Reading mutations in an antibody Fv designed against EspC

The target is the excreted virulence factor EspC (type VII ESX, diderm) from Segniliparus, or possibly one domain of it.

Target sequence: MKLNTERARQAGREVLTAAEELKSDQTPDSLRSASQRLRGLELSDALSDAATGYEDFLRRFGNELEWLGNTVVSAADVVDMTEEAAKASFDQVDIPV

Starting Fv, with the heavy chain (HC) and light chain (LC) each numbered sequentially: VH: EVQLVESGGGLVQPGGSLRLSCAASGYTLSDYDMHWVRQAPGKGLEWIGGILAGSGTKIFSPKFKGRFTISADTSKNTAYLQMNSLRAEDTAVYYCARDLTYFAFAYWGQGTLVTVSS VL: DIQMTQSPSSLSASVGDRVTITCRASSSSDVLKVHWYQQKPGKAPKLLIYSTSKLQSGVPSRFSGSRSGTDFTLTISSLQPEDFATYYCQQSRIPITFGQGTKVEIK

A model of the two together, with the target as the first chain:
């Protein structure tokens, strides 16, 4: 049975776009700028810690989406050739359940 | 300062097994991905696979799937490459590397040499 | 799988020369990104250019990257003594693949 490769490719592109948006979010930079303006106060340290924590979250989630989107686009491209090659592409990712 | 240090390389017989370690410092491993890349003497670079250490999500080059396994111990801030059924063509310097974005490897260890020979 | 065919395999150049290295991808994709690395003997690769054209922190501005269709290009606008090395391209689709390398030697 042939996959709808164009729908899959488009979904993969949308996931990659979302990953890029998460990983380029400027909120951590804004929090760090505020932290520097308040240097010497306890609020400065809290803003720096929040910036780091939020940046780490955005990167981790963005990376999961990036790997997923990349896999989906790659599989869609291979299905335009053979169904067995597409299955092999999906087998490259081992996502724990 | 971000540093990656590979260890565990050495001489091994064909058909043998070896586990490489990549000790990360200067950052928390669970917040980033980690990849293994190898380079045979006088040859180019070859990607083996990677892990998102926080979730355990893994990807592998089809060439190595089934023989090589990637894992991480976040309590030790260390990633591992388990290599089984080693062959002479697996002789290479093995690097660990951390992605910046889009699989752009911005940080690399110094590499550890694995020699597979009788 | 996307193959990256890198050319030339080697070149000789003088300090001050403009150097161009090309990688051709075996298939086209608008989501394909290419990264460029410099490697000196006995050292790990060093990232120069990521996402096709973005300069990595700490890398001199004489390095640049571009794309035309399936051709990705690394340019060194004015070669310096420290630029004699081997250069690799890398494509960003799973499975990750590298070009075979270009050795830049002093003339």
């Amino acid at each position: 049975m042939k996959l709808n490769t164009e729908r899959a490719r488009q979904a993969g592109r949308e996931v990659l776009t979302a990953a890029e948006e998460l990983k380029s979010d400027q909120t951590p930079d804004s929090l760090r700028s505020a932290s520097q303006r308040l240097r010497g106060l306890e609020l400065s340290d809290a803003l720096s810690d929040a910036a780091t924590g939020y940046e780490d979250f955005l990167r981790r989630f963005g990376n999961e989406l990036e790997w997923l989107g990349n896999t989906v686009v790659s599989a869609a491209d291979v299905v335009d050739m053979t169904e067995e090659a597409a299955k092999a592409s999906f087998d490259q990712v081992d996502i724990p359940v | 300062e971000v540093q990656l240090v590979e260890s565990g390389g050495g001489l091994v017989q064909p058909g043998g097994s070896l586990r490489l370690s990549c000790a990360a410092s200067g950052y928390t491993l669970s917040d980033y991905d980690m990849h293994w890349v190898r380079q045979a003497p006088g040859k180019g670079l070859e990607w083996i696979g990677g892990i998102l250490a926080g979730s355990g999500t893994k990807i592998f080059s089809p060439k190595f799937k089934g023989r090589f396994t990637i894992s991480a111990d976040t309590s030790k801030n260390t990633a591992y490459l388990q290599m089984n059924s080693l062959r002479a063509e697996d002789t290479a310097v093995y690097y660990c590397a951390r992605d910046l974005t889009y699989f752009a490897f911005a940080y690399w260890g110094q590499g550890t040499l694995v020699t597979v020979s009788s | 799988d996307i193959q990256m065919t890198q050319s030339p395999s080697s070149l000789s150049a003088s300090v001050g020369d403009r150097v161009t290295i090309t990688c051709r991808a075996s298939s086209s994709s608008d989501v394909l990104k290419v990264h460029w690395y410099q490697q000196k003997p006995g050292k790990a690769p060093k990232l120069l250019i990521y996402s096709t054209s973005k300069l990595q922190s700490g890398v001199p501005s004489r390095f640049s990257g571009s794309r035309s269709g399936t051709d990705f290009t690394l340019t060194i606008s004015s070669l310096q003594p420290e630029d004699f090395a081997t250069y690799y391209c890398q494509q960003s689709r799973i499975p990750i693949t590298f070009g075979q390398g270009t050795k830049v030697e002093i003339k």

Every structure and every effect on binding described here is a computational prediction, not a measurement.

The first candidate combines HC S30R, LC S92D and LC I94V, and it probably improves binding over the starting design. In CDR-L3, LC V94 keeps the backbone hydrogen bonds to target N70 and S74, but its side chain rests against target Q92 instead of N70. LC D92 preserves the serine's backbone hydrogen bond to target N70. In CDR-H1, HC R30 brings a positive charge near target R60, which the serine only grazed. Meanwhile, HC D31 loses a backbone hydrogen bond to target R59, and HC D33 loses its packing against target W67. These contacts do not readily explain the gain, and no single mutation can take the credit. All three carry forward into the baseline, the best design so far.

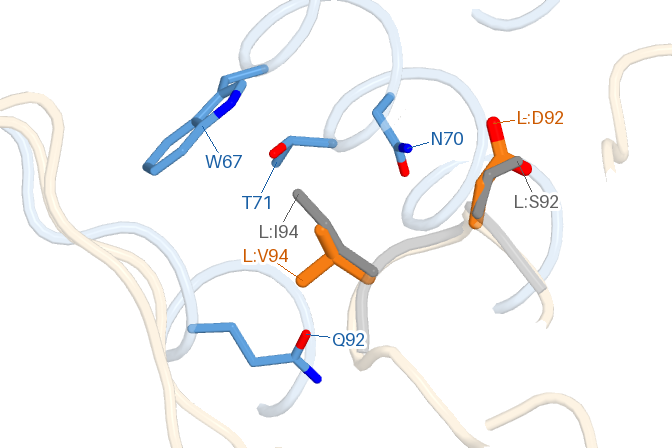
LC I94V and LC S92D are shown near target W67, N70, T71 and Q92, with old side chains gray, new ones orange and target residues blue. Each close-up shows one of several predicted models, with close polar atoms joined by dashes; a bond that most other predictions lack is treated as absent in the text.

Compared with the baseline, LC V94L is predicted to produce looser binding. Leucine lies against target N70 and T71 and keeps the backbone hydrogen bond to target S74, but both LC 94 and LC D92 lose their backbone bonds to target N70. Isoleucine and valine, which branch right beside the backbone, both allow those bonds, so leucine's shape may shift the loop. Valine stays.

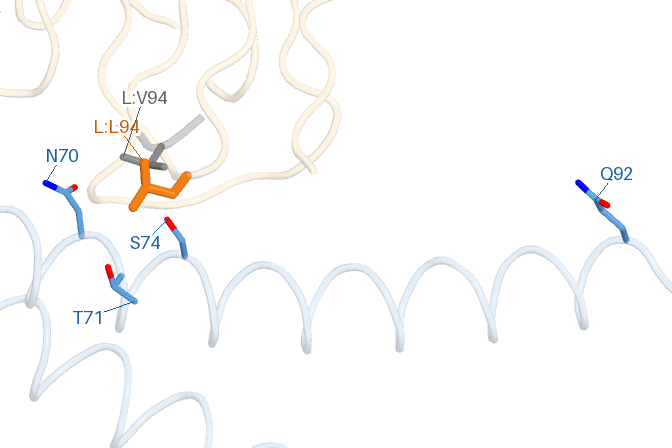
LC V94L is shown with target N70, T71, S74 and Q92.

For HC D31N, predicted affinity goes sharply down. This CDR-H1 aspartate sits against target D56 and R60 and forms a salt bridge with the arginine. Asparagine is almost the same size but neutral, so it should remove both the repulsion from D56 and the salt bridge. The candidate cannot be placed reliably on the target, which suggests that the salt bridge matters more. The baseline is unchanged.

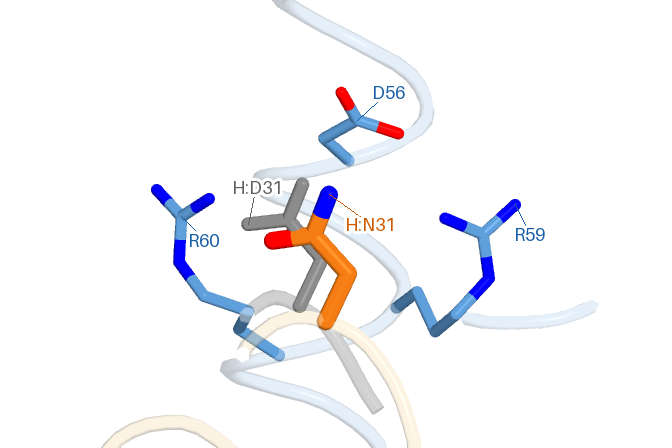
HC D31N is overlaid on the baseline pose beside target D56, R59 and R60.

With HC I59V, the modelled association with the target seems to improve. In CDR-H2, the isoleucine touches target W67 and V93, whereas the shorter valine touches only W67. Elsewhere, HC D33 regains its contact with target W67, and LC V94 settles against target N70. Trimming one carbon may let the neighboring loops sit closer to this helix. The candidate becomes the baseline.

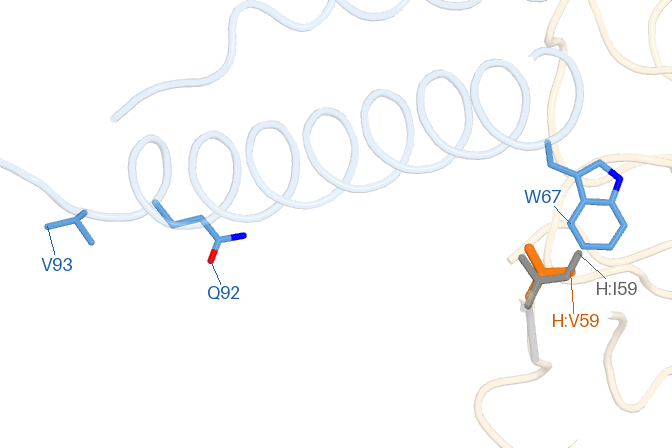
HC I59V is shown with target W67, Q92 and V93.

Against the baseline, the HC Y102W candidate is expected to be about as good a binder. The CDR-H3 tyrosine leans on target E20 and hydrogen bonds to it. Tryptophan gives up that bond but spreads across target A19, E20 and E66, keeping the backbone hydrogen bond to E66. Broader packing plausibly offsets the lost polar contact, and the mutation is not carried forward.

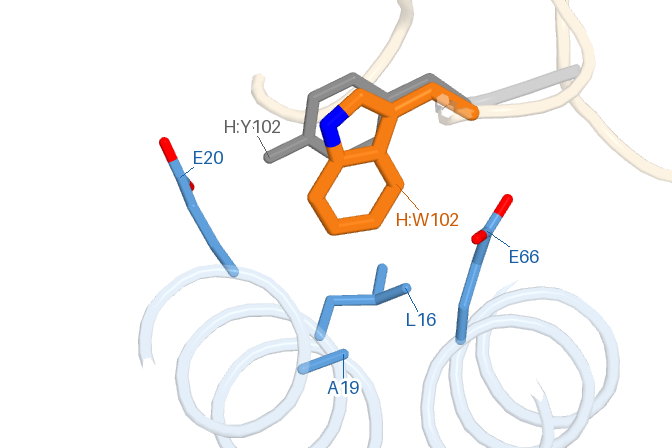
HC Y102W is shown with target L16, A19, E20 and E66.

The HC L52I candidate is weighed against the baseline, and its predicted binding is judged far worse. The CDR-H2 leucine nestles against target N63, E64 and W67, but with isoleucine no dependable bound arrangement emerges. The two side chains have the same size and similar hydrophobicity, so the likely problem is shape, since isoleucine branches closer to the backbone. Leucine stays.

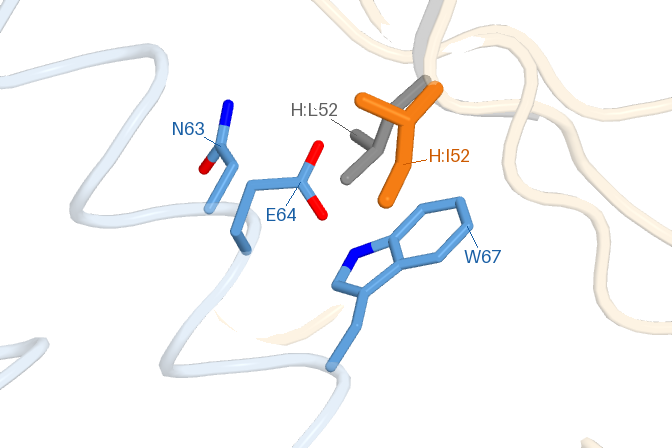
HC L52I is overlaid on the baseline pose beside target N63, E64 and W67.

LC D30Y makes essentially no difference to predicted binding. The CDR-L1 aspartate forms a salt bridge with target R13, and tyrosine packs against that same residue instead. Arginine offers both a charge and a broad surface for a ring, so the two interactions may be worth about the same here. The baseline keeps aspartate.

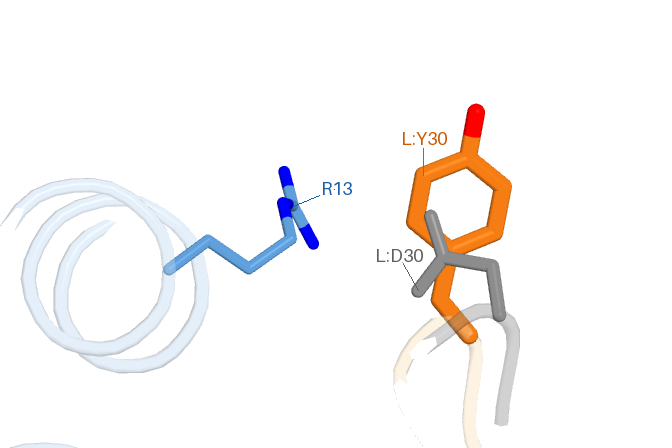
LC D30Y is shown with target R13.

Relative to the baseline, HC L52R produces much looser computed binding. The leucine's packing against target N63, E64 and W67 gives way to a complex too uncertain to read. Although arginine could in principle pair with target E64, a long, charged side chain probably fits poorly in a spot that does not even accept isoleucine. The mutation is dropped.

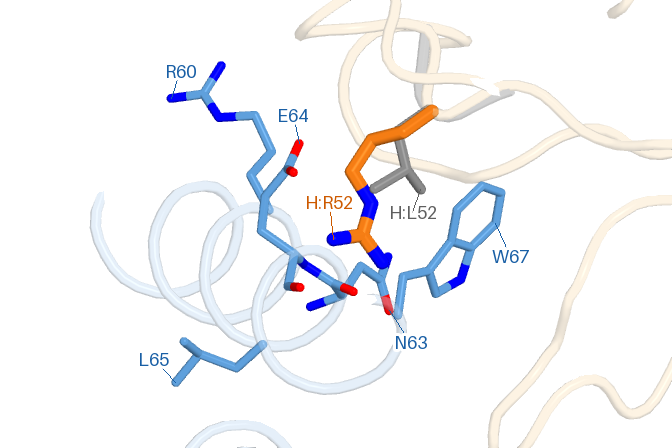
HC L52R is overlaid on the baseline pose among target R60, N63, E64, L65 and W67.

For HC D31Q, the affinity prediction falls steeply, and there is no trustworthy pose to inspect. Glutamine is longer than aspartate and has no charge with which to keep the salt bridge to target R60. Together with the asparagine result, this suggests that a neutral amide cannot stand in for the acid. HC D31 stays.

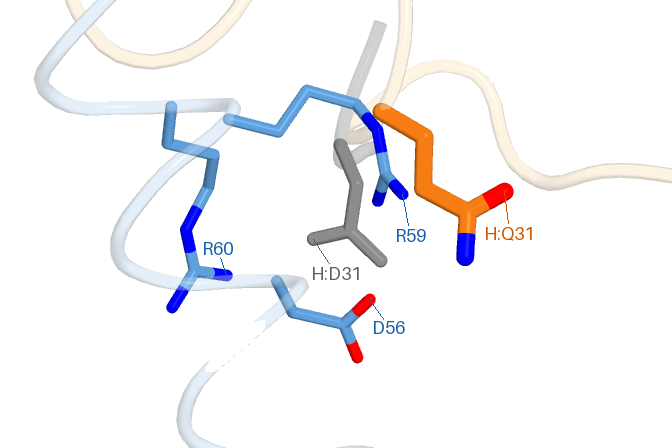
HC D31Q is overlaid on the baseline pose beside target D56, R59 and R60.

With HC D31E, HC I51L and LC D92E together, the modelled association seems to deteriorate badly. In the baseline, HC D31 pairs with target R60, HC I51 in CDR-H2 only brushes target W67, and the LC D92 backbone bonds to target N70. The candidate has no reliable placement. Both glutamates preserve charge while adding length, which might disturb the fit, but the loss cannot be assigned to any one mutation. None is kept.

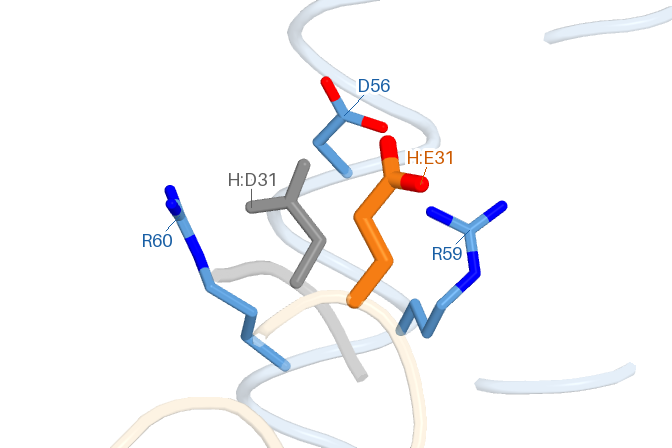
HC D31E is overlaid on the baseline pose near target D56, R59 and R60.

Versus the baseline, the LC D92L candidate is predicted to be much the weaker binder, and its position on the target is uncertain. The aspartate bonds to target N70 through its backbone, which leucine could also do, so the contacts do not explain the result. Since serine and aspartate both support that bond, a small polar side chain may help CDR-L3 hold its shape. Aspartate remains.

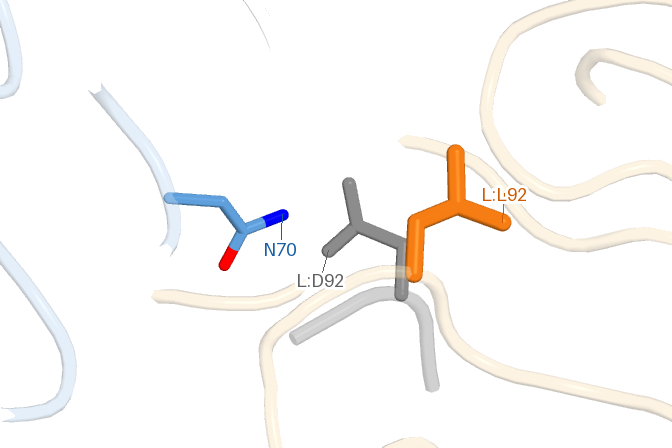
LC D92L is shown with target N70.

When the HC Y102R candidate is set against the baseline, its computed binding is judged better. Arginine replaces the tyrosine's hydrogen bond to target E20 with a salt bridge, lies along target L16 and E20, and keeps the backbone bond to target E66. A long, positive side chain plausibly suits this acidic patch, though other contacts shift too. HC D31 gains a backbone-to-backbone hydrogen bond with target R60, and HC Y32 moves its hydrogen bond from target R59 to D56. HC T57 trades a hydrogen bond to target E64 for packing against target W67, while HC D33 loses its own contact with W67. This candidate becomes the baseline.

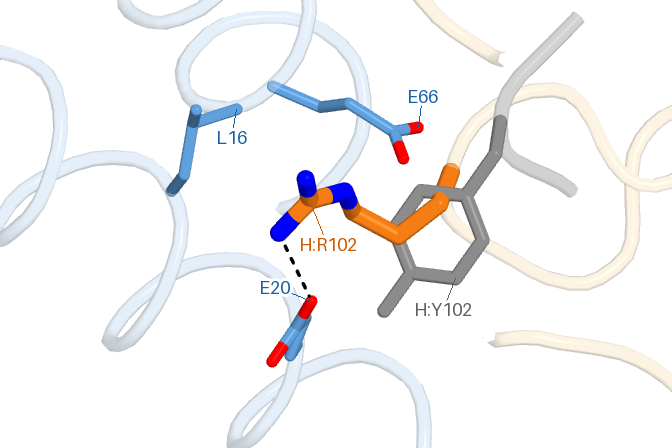
HC Y102R is shown with target L16, E20 and E66.

HC D31N, now made on this baseline, is predicted to impair binding severely. The aspartate here holds target R60 through both a salt bridge and a backbone hydrogen bond. Asparagine could in principle keep the latter, yet once again no convincing complex forms. The repeat strengthens the inference that the negative charge matters, and aspartate is retained.

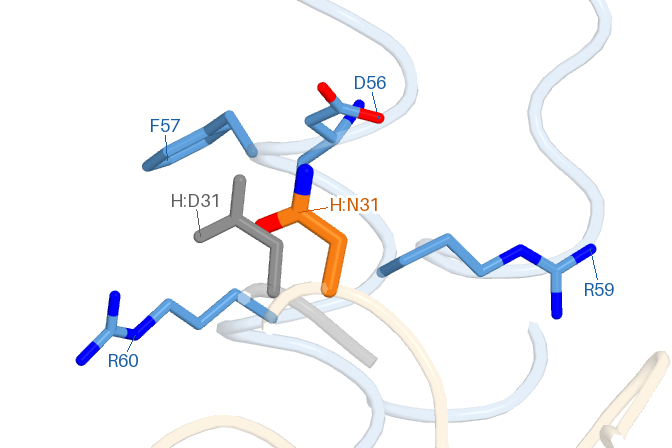
HC D31N is overlaid on the baseline pose beside target D56, F57, R59 and R60.

Compared with the baseline, HC A106D gives far looser predicted binding. This CDR-H3 alanine has no consistent contact with the target, and the candidate cannot be positioned with confidence, so the contacts offer no explanation. One possibility is that a larger, charged side chain at the loop's base disturbs its shape or the pairing of the two chains. Alanine stays.

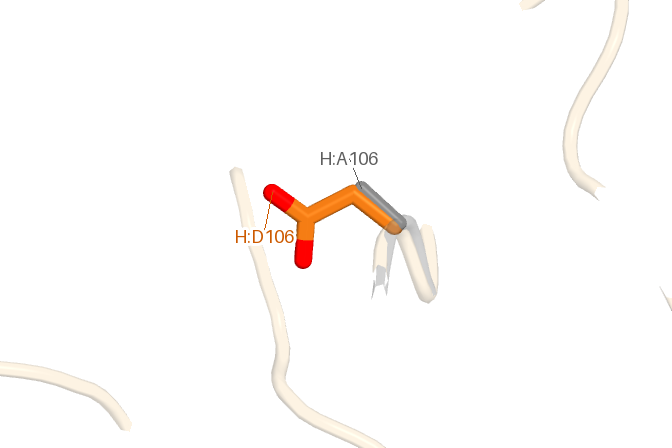
HC A106D is overlaid on the baseline pose, with no target residue close enough to draw.

For the combination of HC L52F, HC D99N and HC L100Y, expected affinity drops a long way. In the baseline, HC L52 fits against target N63, E64 and W67. In CDR-H3, HC D99 forms a salt bridge with target K23 while lying near the like-charged target E66, and the HC L100 backbone bonds to target R59. The candidate yields no credible pose. Added aromatic bulk or the missing charge could be responsible, but their effects cannot be separated. None is carried forward.

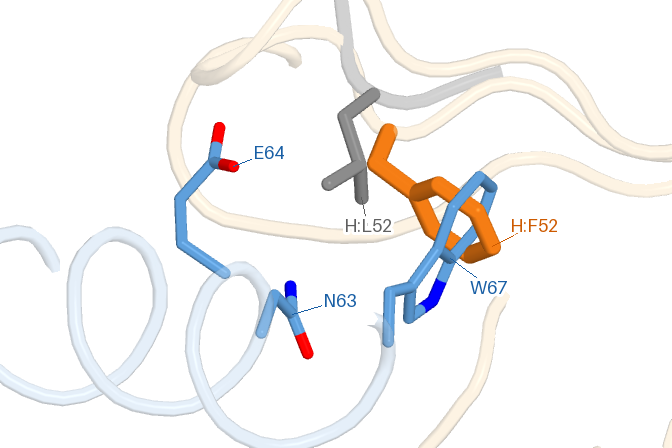
HC L52F is overlaid on the baseline pose beside target N63, E64 and W67.

The best design overall carries HC S30R, HC I59V, HC Y102R, LC S92D and LC I94V. It is predicted to bind far better than the starting design, with moderate confidence in the modelled interface.

Final sequence: VH: EVQLVESGGGLVQPGGSLRLSCAASGYTLRDYDMHWVRQAPGKGLEWIGGILAGSGTKVFSPKFKGRFTISADTSKNTAYLQMNSLRAEDTAVYYCARDLTRFAFAYWGQGTLVTVSS VL: DIQMTQSPSSLSASVGDRVTITCRASSSSDVLKVHWYQQKPGKAPKLLIYSTSKLQSGVPSRFSGSRSGTDFTLTISSLQPEDFATYYCQQDRVPITFGQGTKVEIK

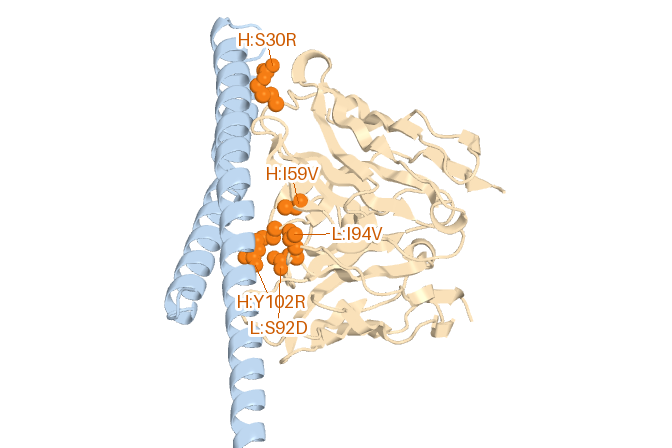
The whole final complex is shown with the target pale blue, the binder pale orange and the side chains that differ from the start as orange spheres.

For this helical surface, the predictions favor well-placed charges around a closely fitted hydrophobic center. They favor aspartate at HC 31, facing target R60, and arginine at HC 102, facing target E20. HC D99 also pairs with target K23, though it is never tested alone, while LC 30 can meet target R13 with either aspartate or tyrosine. Around target W67, the preferred residues are leucine at HC 52 and the compact valine at HC 59, alongside the unchanged HC H35, HC T57 and HC F103. At target N70, the backbone hydrogen bonds appear best supported by a small polar residue at LC 92 and a beta-branched one, such as valine, at LC 94.

The predictions argue against neutral amides at HC 31, isoleucine or arginine at HC 52, leucine at LC 92 or LC 94, and aspartate at HC 106, even though that position makes no steady contact with the target.